The target is a bacterial antitoxin SocA-like Panacea domain-containing protein, with this sequence: MIFTWETYSDRLSAEPKNNLGLGVCYNRCEDLSMNIRKITTILCYLSEQLGGITKLQAAKLLYFIDKQHLIKYGRFVTNDIYLKYQYGPVPTKVLDIINSYDDVLFDEEKKYFLDHLAIDDGSKRGMRNKKLPDLDELSISEQETIDEVIAVYGKMSVSALVDISHEEKAWKNAEDYDMLNIEDIADELPADKKKELLSRLQQDKEINQFLRLLCA

The starting design is a 91-residue minibinder: SLNREIEELAKEALAEIKEKFMRFLEEKDAAERKGGEKSFEKIEKLNKKLQALMSLAAQIMELQEKHNQGADPQEILDELRAVRDKIEGVQ

Here is the predicted structure of the unmutated complex.
């Protein structure tokens, strides 16, 4: 079965995030939107370790990276949003980058991306690293999590990854083409640990809301 | 007048909260970029400090409302001074 990345960008139309209007607030909001050097480094590392990957394989590996890091450390690595697609969870912002980097990346970020990655839609494992990844772009916890995901999922066939991703409660519970619920992504946590995680996420939400009030 | 002193102290206290909140938030951002087990413990402690400042801001806004509703100005001023002392204690 051949997976094709069809019109994905319409669901990701980039309405401006609510930026807070102050210099520090602008920089913070932009930092929260997407770290392109980190995303490039993860894809570069996955490609280097696995001898090239498909876009579908990258999407599944990123989901398990973000899930495991969330469960252990209370945050995603990519800060992406995952949607329910036929072939499992799909990272919206990262796939926009992979499919449309000419349109969505700034000059320095685009240069960094293309210095590290080649994407050839005509070949089977067409995402390949062009040089070794800059691992200093990853925290200790992020490197650890990526290595664990590679060890468990890296040698699975794409069809096996899709099958495992279909067993995810977060995928099952979502409506088609809608966002996966973070509570369901963390469903395997014991009830007390899940409550702690959700409390932390709520604290972050409240902190960000208060920041907007301070900057208004 | 006590009314003017209350207004200025509330404004100064909220400005101090804003300054500390932004500083702790920058420290939290730096710890998140660094990662690792000790960084996550630091982030938890910073979240508690941020929440304390938010609670103190809420107390100031409540005191401002009590003042507008005619509460004793000296009592409001004394309570605002106590809140400012608590703000200084958030380290």
């Amino acid at each position: 079965m051949i997976f094709t990345w069809e019109t994905y960008s319409d669901r990701l139309s980039a309405e401006p995030k609510n930026n807070l209007g102050l210099g520090v607030c602008y920089n913070r909001c932009e930092d929260l939107s997407m770290n392109i050097r980190k995303i490039t480094t993860i894809l570069c590392y996955l490609s280097e370790q696995l001898g090239g990957i498909t876009k579908l394989q990258a999407a599944k590996l990123l989901y398990f990276i973000d899930k495991q890091h969330l469960i252990k450390y209370g945050r995603f690595v990519t800060n992406d949003i995952y949607l329910k697609y036929q072939y499992g969870p799909v990272p919206t912002k990262v796939l926009d980058i992979i499919n449309s980097y000419d349109d969505v990346l700034f000059d320095e970020e685009k240069k960094y991306f293309l210095d590290h990655l080649a994407i050839d839609d005509g070949s089977k494992r067409g995402m390949r690293n062009k040089k070794l990844p800059d691992l200093d772009e990853l925290s200790i916890s992020e490197q650890e999590t990526i290595d664990e995901v590679i060890a468990v999922y890296g040698k699975m066939s794409v069809s096996a990854l899709v099958d495992i991703s279909h067993e995810e409660k977060a995928w099952k519970n979502a409506e088609d083409y809608d966002m996966l619920n973070i509570e369901d992504i963390a469903d395997e946590l014991p009830a007390d640990k899940k409550k702690e995680l959700l409390s932390r996420l709520q604290q972050d939400k409240e902190i960000n809301q208060f920041l907007r009030l301070l900057c208004a | 007048s006590l009314n003017r002193e209350i207004e200025e102290l509330a404004k100064e206290a909220l400005a101090e909260i804003k300054e500390k909140f932004m500083r702790f938030l920058e420290e939290k951002d730096a710890a998140e970029r660094k990662g690792g087990e000790k960084s996550f413990e630091k982030i938890e402690k910073l979240n508690k400090k941020l929440q304390a400042l938010m609670s103190l801001a809420a107390q100031i806004m409540e005191l401002q409302e009590k003042h507008n509703q005619g509460a004793d100005p000296q009592e409001i001023l004394d309570e605002l001074r106590a809140v400012r002392d608590k703000i200084e204690g958030v380290q």

The site centres on a helix near the target's C-terminus, where the hydrophobic Ile207, Phe210, Leu211 and Leu214 lie beside the polar Gln203, Asp204 and Glu206. Nearby are the target's Arg28, Tyr73 and Arg75 and the stretch from Ser139 to Ser141. The binder meets this surface with its first two helices. All the structures and outcomes described here are computed predictions, and none has been checked by experiment. Each variant is made from the running best and compared with it, beginning with the starting design.

The first variant combines F21L and K28Y on the binder's first helix. Phe21 packs against the target's Ile207, Phe210, Leu211 and Leu214, and Lys28 forms a salt bridge with the target's Asp204. The pair is predicted to impair binding and is not kept. Leu21 reaches only Phe210, while Tyr28 merely grazes the target's Met1. The binder shifts, picking up some contacts elsewhere but losing its packing on Leu211 and its salt bridge to Arg28. Leucine is probably too small to span the patch, and tyrosine cannot supply lysine's charge, so either could be responsible.

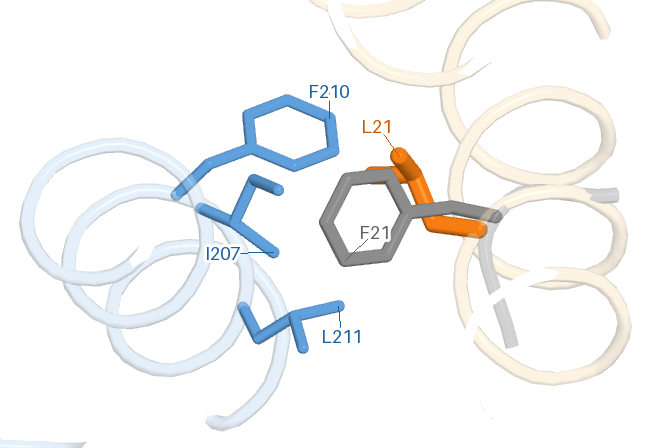
F21L beside the target's Ile207, Phe210 and Leu211, with the old binder laid onto the new pose; in the close-ups, old side chains are gray, new ones orange and target residues blue. In every panel, a dashed line is a polar contact in that particular model; some don't hold up in repeat predictions, and the text doesn't count them.

Next come E37Q and N47D, on the second helix. Glu37 has no steady contact with the target, and Asn47 only brushes the target's Arg200, Gln203, Asp204 and Ile207. These substitutions are predicted to be harmless but no help, so the starting design stays. Gln37 still makes no lasting contact, and Asp47 puts a negative charge near the target's Asp204. Elsewhere, the binder's Phe40 gains packing on Ser141 and its Glu32 loses a backbone hydrogen bond to Arg75. Any repulsion at position 47 seems to be mild or offset.

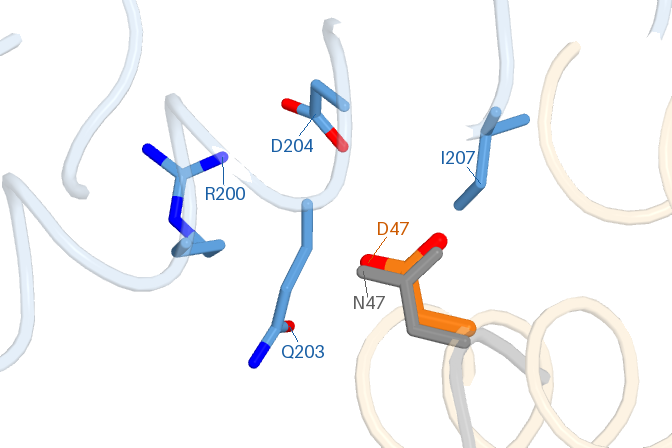
N47D with the target's Arg200, Gln203, Asp204 and Ile207.

K28D and D29Q alter neighbouring charges on the binder: Lys28 pairs with the target's Asp204, and Asp29 with the target's Arg28. This variant is predicted to diminish binding greatly and is discarded. It has no reliable pose from which to read new contacts. Chemically, Asp28 would face a like charge and Gln29 could not form a salt bridge, which together may explain the loss.

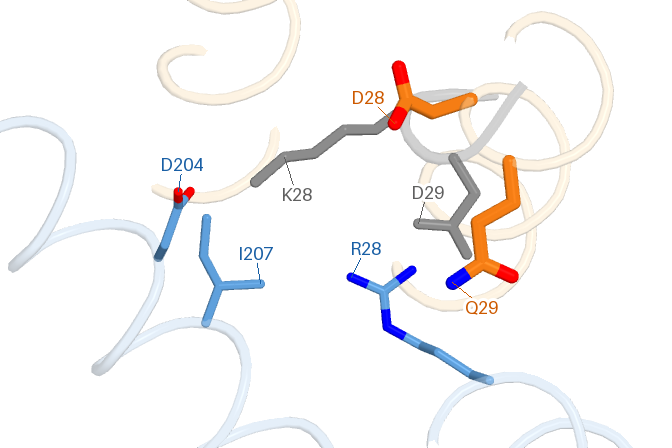
K28D and D29Q laid onto the earlier pose, with the target's Arg28, Asp204 and Ile207.

Another variant pairs F21E with E37R, replacing the binder's ring on the hydrophobic patch and a glutamate with no steady partner. Binding is predicted to be severely impaired, and no trustworthy pose emerges, so neither substitution is kept. F21E is the likelier cause, since burying a carboxylate among hydrophobic side chains costs it the water that stabilizes it. Position 37 accepted glutamine earlier, although arginine there is not tested separately.

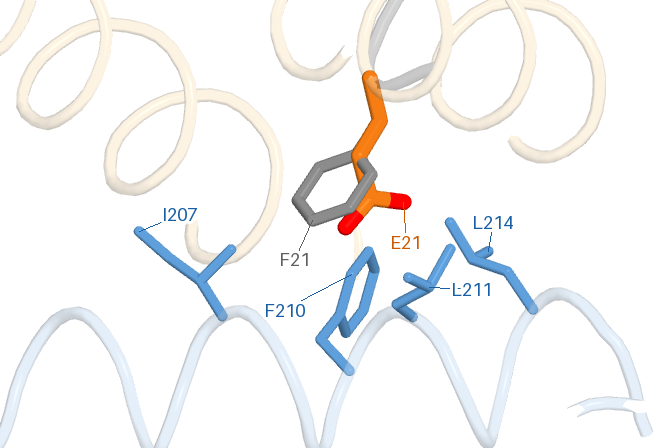
F21E laid onto the earlier pose, with the target's Ile207, Phe210, Leu211 and Leu214.

With I17T and D29K, the binder residues replaced are Ile17, which packs on the target's Phe210, and Asp29, the partner of the target's Arg28. The prediction is for essentially unchanged binding, and the running best stands. Thr17 has no steady contact, while Lys29 finds a new salt bridge with the target's Asp31. With both charges available on the target here, position 29 can apparently take either sign. Ile17's packing also looks dispensable, at least in this combination.

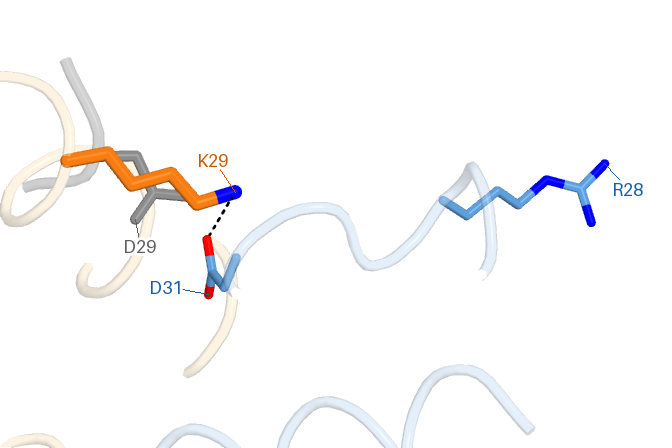
D29K with the target's Arg28 and Asp31.

L25K and M54Y change one residue on each of the binder's contacting helices. Leu25 rests on the target's Leu211, and Met54 lies against the target's Glu206, Ile207 and Phe210. Together they are predicted to be very harmful and are dropped. The binder can no longer be placed with confidence. Lysine would bring a charge to a hydrophobic contact, and a rigid tyrosine may not fit where flexible methionine does.

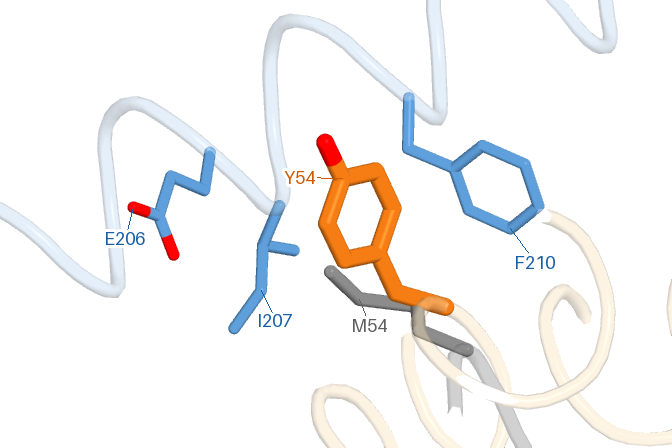
M54Y with the target's Glu206, Ile207 and Phe210.

M54Y is then combined with K34T. Whereas Met54 sits in the middle of the interface, the binder's Lys34 only skims the target's Ser139 and Ile140. This pairing is predicted to impair binding sharply, again without a dependable pose, and is set aside. The substitution shared by the two variants makes tyrosine at 54 the leading suspect, though it is never tried alone.

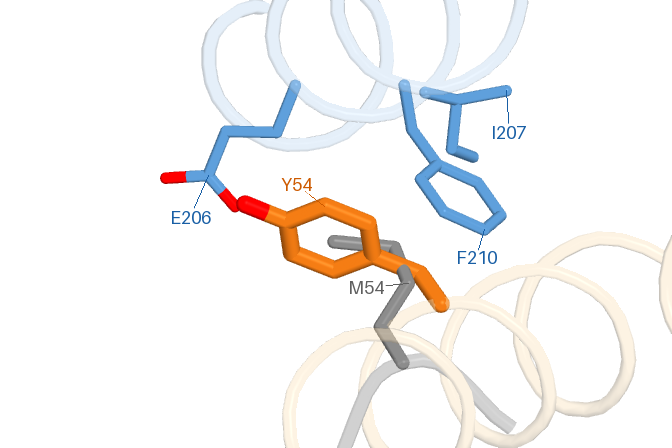
M54Y, from the variant with K34T, beside the target's Glu206, Ile207 and Phe210.

The following variant carries E26Q and K34S. The binder's Glu26 makes no steady contact, and Lys34 has only its light touch on the target's Ser139 and Ile140. The changes are predicted to be neutral and are not carried forward. Gln26 remains unengaged, and Ser34 grazes the same residues as the lysine. That position 34 accepts a small hydroxyl side chain strengthens the case against M54Y.

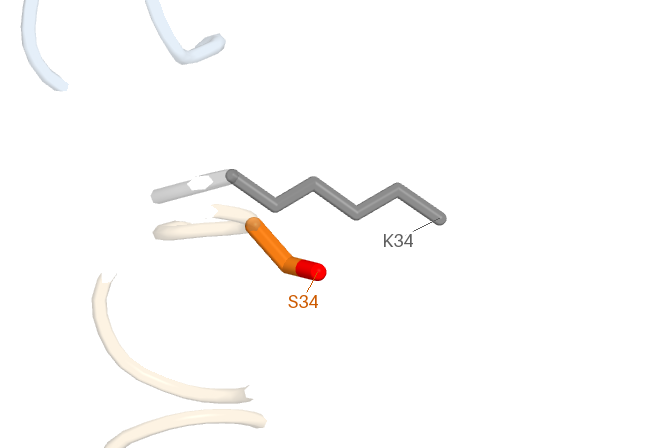
K34S, with no target residue close enough to be drawn.

I17R and K18V sit side by side on the first helix. Ile17 packs on the target's Phe210, while Lys18 packs on the target's Leu214 and hydrogen-bonds to its backbone. The variant is predicted to diminish binding drastically and is rejected. No credible pose is found. Since threonine was tolerated at 17, losing isoleucine is unlikely to be the whole explanation. Arginine may be too bulky and charged for that spot, or valine, which is short and has no side-chain donor, may fail to stand in for Lys18.

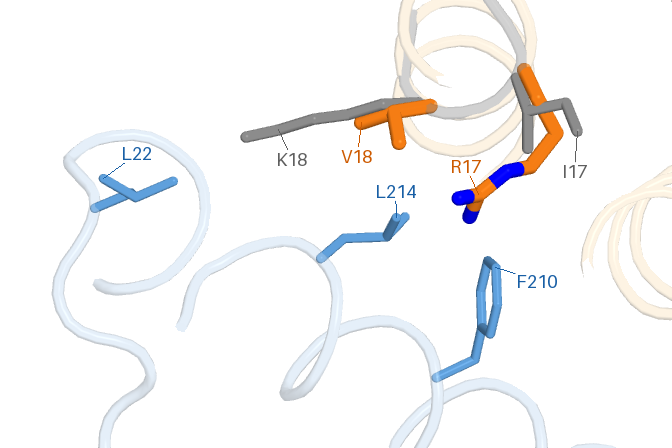
I17R and K18V laid onto the earlier pose, with the target's Leu22, Phe210 and Leu214.

Next are M22L and E32L. The binder's Met22 packs on the target's Leu211, and Glu32 makes a backbone hydrogen bond with the target's Arg75. The pair is predicted to boost binding greatly and becomes the running best. Leu22 has only slight contact with Leu211, but Leu32 packs against Arg75. Nearby, the binder's Gly35 gains a backbone-to-backbone hydrogen bond with the target's Ser141, and Phe40 packs on that serine too. Arginine has a hydrocarbon stem beneath its charged tip, and a leucine lying against it may help seat the binder's loop. The contacts point to E32L, although a contribution from M22L cannot be excluded.

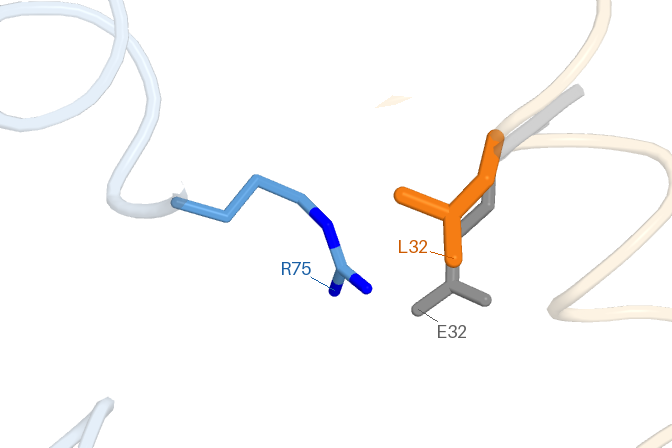
E32L with the target's Arg75.

On this new background come Q51L and A57F, both on the second helix. Gln51 packs on the target's Gln203, and Ala57 on the target's Phe210. They are predicted to improve binding, and both join the running best. Leu51 keeps Gln203 and adds Ile207, while Phe57 covers Leu213 as well as Phe210. The pose shifts, bringing the binder's Glu44 against the target's Arg200. Both substitutions plausibly bury more of the target's hydrophobic helix face, and their shares cannot be separated.

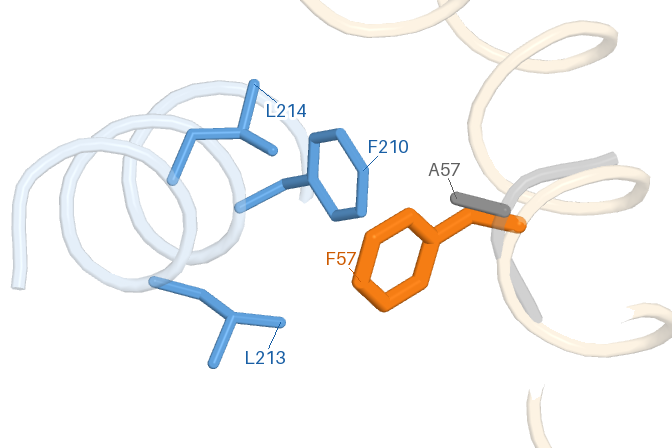
A57F with the target's Phe210, Leu213 and Leu214.

L32E and F57S then replace the binder's leucine on the target's Arg75 and its ring on Phe210 and Leu213. The combination is predicted to be strongly harmful, so the running best is retained. Glu32 returns to its backbone hydrogen bond with Arg75, and Ser57 touches only Phe210. The binder moves, losing the Gly35 bond to Ser141 and the Glu44 contact with Arg200. Giving up hydrophobic packing at both ends of the interface is the likely reason.

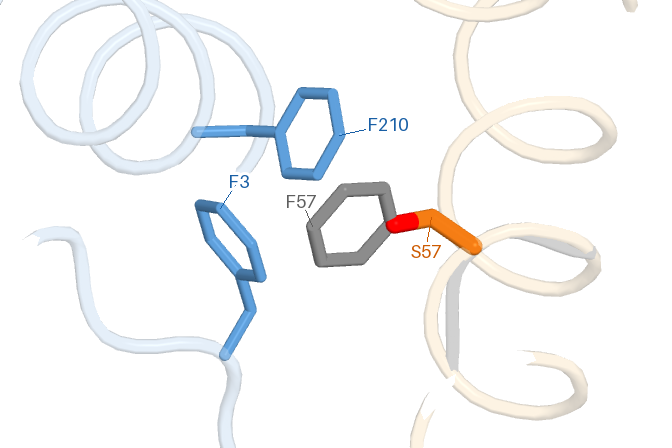
F57S with the target's Phe3 and Phe210, the old binder laid onto the new pose.

Another variant introduces L32I and L51F, where the binder's Leu32 packs on the target's Arg75 and Leu51 on Gln203 and Ile207. It is predicted to impair binding substantially and is not adopted. The new side chains' contacts do not explain this: Ile32 packs on Arg75 and makes a backbone hydrogen bond to it, and Phe51 adds Glu206. However, the binder's Gly35 and Phe40 both lose their hold on the target's Ser141. The Gly35 bond also vanished with glutamate at 32, which suggests that leucine's particular shape positions the loop. Crowding by Phe51 remains possible too.

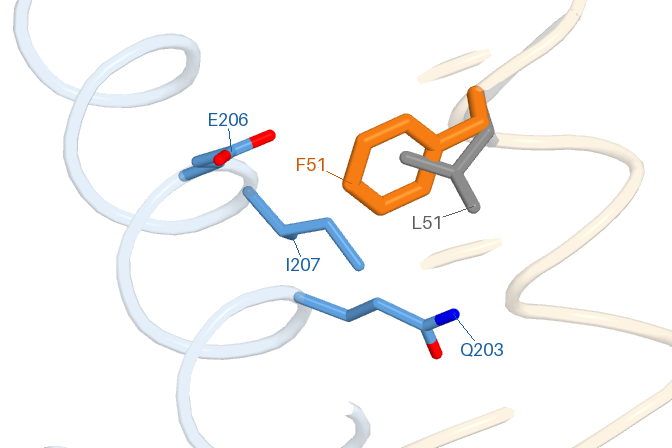
L51F with the target's Gln203, Glu206 and Ile207, the old binder laid onto the new pose.

G36D and F40Y lie in the binder's loop and the helix that follows it. Gly36 lightly touches the target's Ile140, and Phe40 packs on the target's Tyr73 and Ser141. These substitutions are predicted to be helpful, and the variant takes over as the running best. Asp36 still only grazes Ile140. Tyr40 keeps the ring's packing and adds a hydrogen bond to Ser141, while the binder's Glu44 and Asn47 lose their packing on Arg200 and Ile207. The added hydroxyl is the most visible explanation, though Asp36 could also affect the loop's shape.

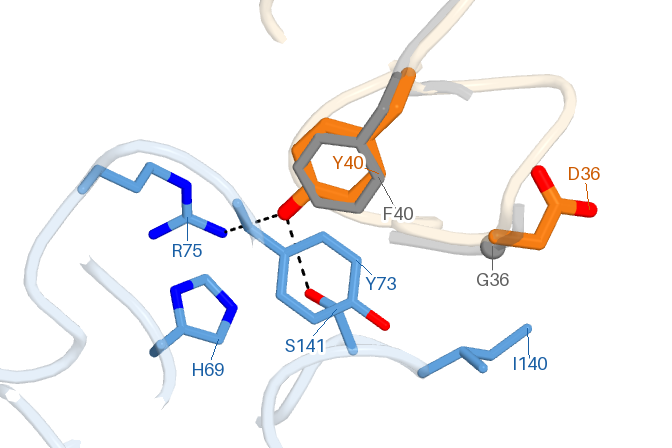
F40Y and G36D with the target's His69, Tyr73, Arg75, Ile140 and Ser141, the old binder laid onto the new pose.

D36N and Y40E revisit these positions, with Asp36 brushing the target's Ile140 and Tyr40 engaging Tyr73 and Ser141. The pair is predicted to diminish binding and is not kept. Asn36 touches Ile140 just as lightly. Glu40 still packs on Tyr73 and gains a salt bridge with the target's Arg75, but it loses Ser141. A salt bridge competing with water is probably a poor trade for a ring that both packs and hydrogen-bonds, although D36N may contribute.

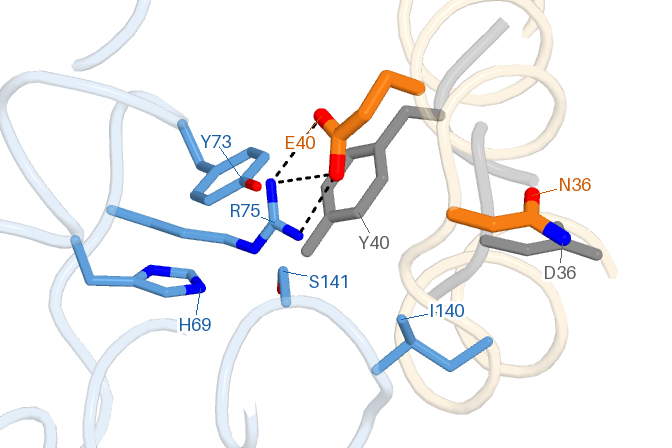
Y40E and D36N with the target's His69, Tyr73, Arg75, Ile140 and Ser141.

The best design overall carries M22L, E32L, G36D, F40Y, Q51L and A57F. It has a confidently modelled interface and is predicted to bind far better than the starting design. Its sequence is: SLNREIEELAKEALAEIKEKFLRFLEEKDAALRKGDEKSYEKIEKLNKKLLALMSLFAQIMELQEKHNQGADPQEILDELRAVRDKIEGVQ

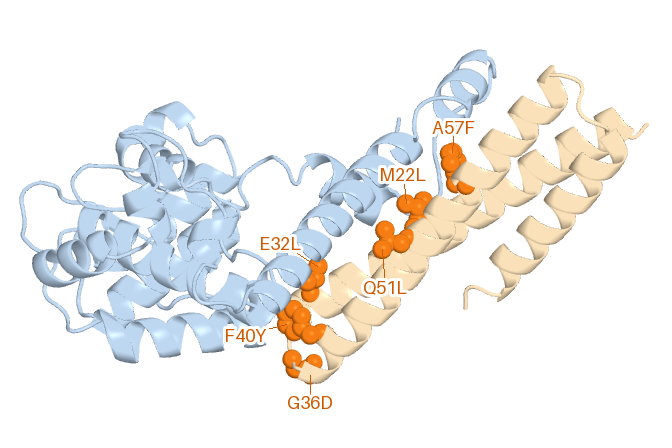
The whole final complex, with the target in pale blue, the binder in pale orange and the side chains that differ from the start as orange spheres.

For this target, the predictions favor broad hydrophobic cover of the helix face from Ile207 to Leu214. The binder supplies it with Phe21 at the centre, a flexible Met54, leucines at 25, 50 and 51, and Phe57 reaching the target's Leu213. At the edges, they favor keeping Lys18 against the target's Leu214 and Lys28 opposite its Asp204. Binder position 29 can pair with either Arg28 or Asp31 on the target.

At the other end of the site, the predictions favor Leu32 against the target's Arg75 and Tyr40 against its Tyr73 and Ser141. Between them, the backbone of the binder's Lys34 and Gly35 hydrogen-bonds to the target's Ile140 and Ser141. Binder positions 26, 34 and 37 appear to tolerate modest polar substitutions.

Since every substitution was tried with a partner, the cautions are inferences. The predictions argue against charges at binder positions 21 and 25, a smaller side chain at 21, tyrosine at 54, serine at 57 and an acid at 28 or 40. They also disfavor Arg17 with Val18, and Ile32 with Phe51. Above all, they favor side chains that extend the hydrophobic packing while leaving the binder's loop seated on the target's Ser141.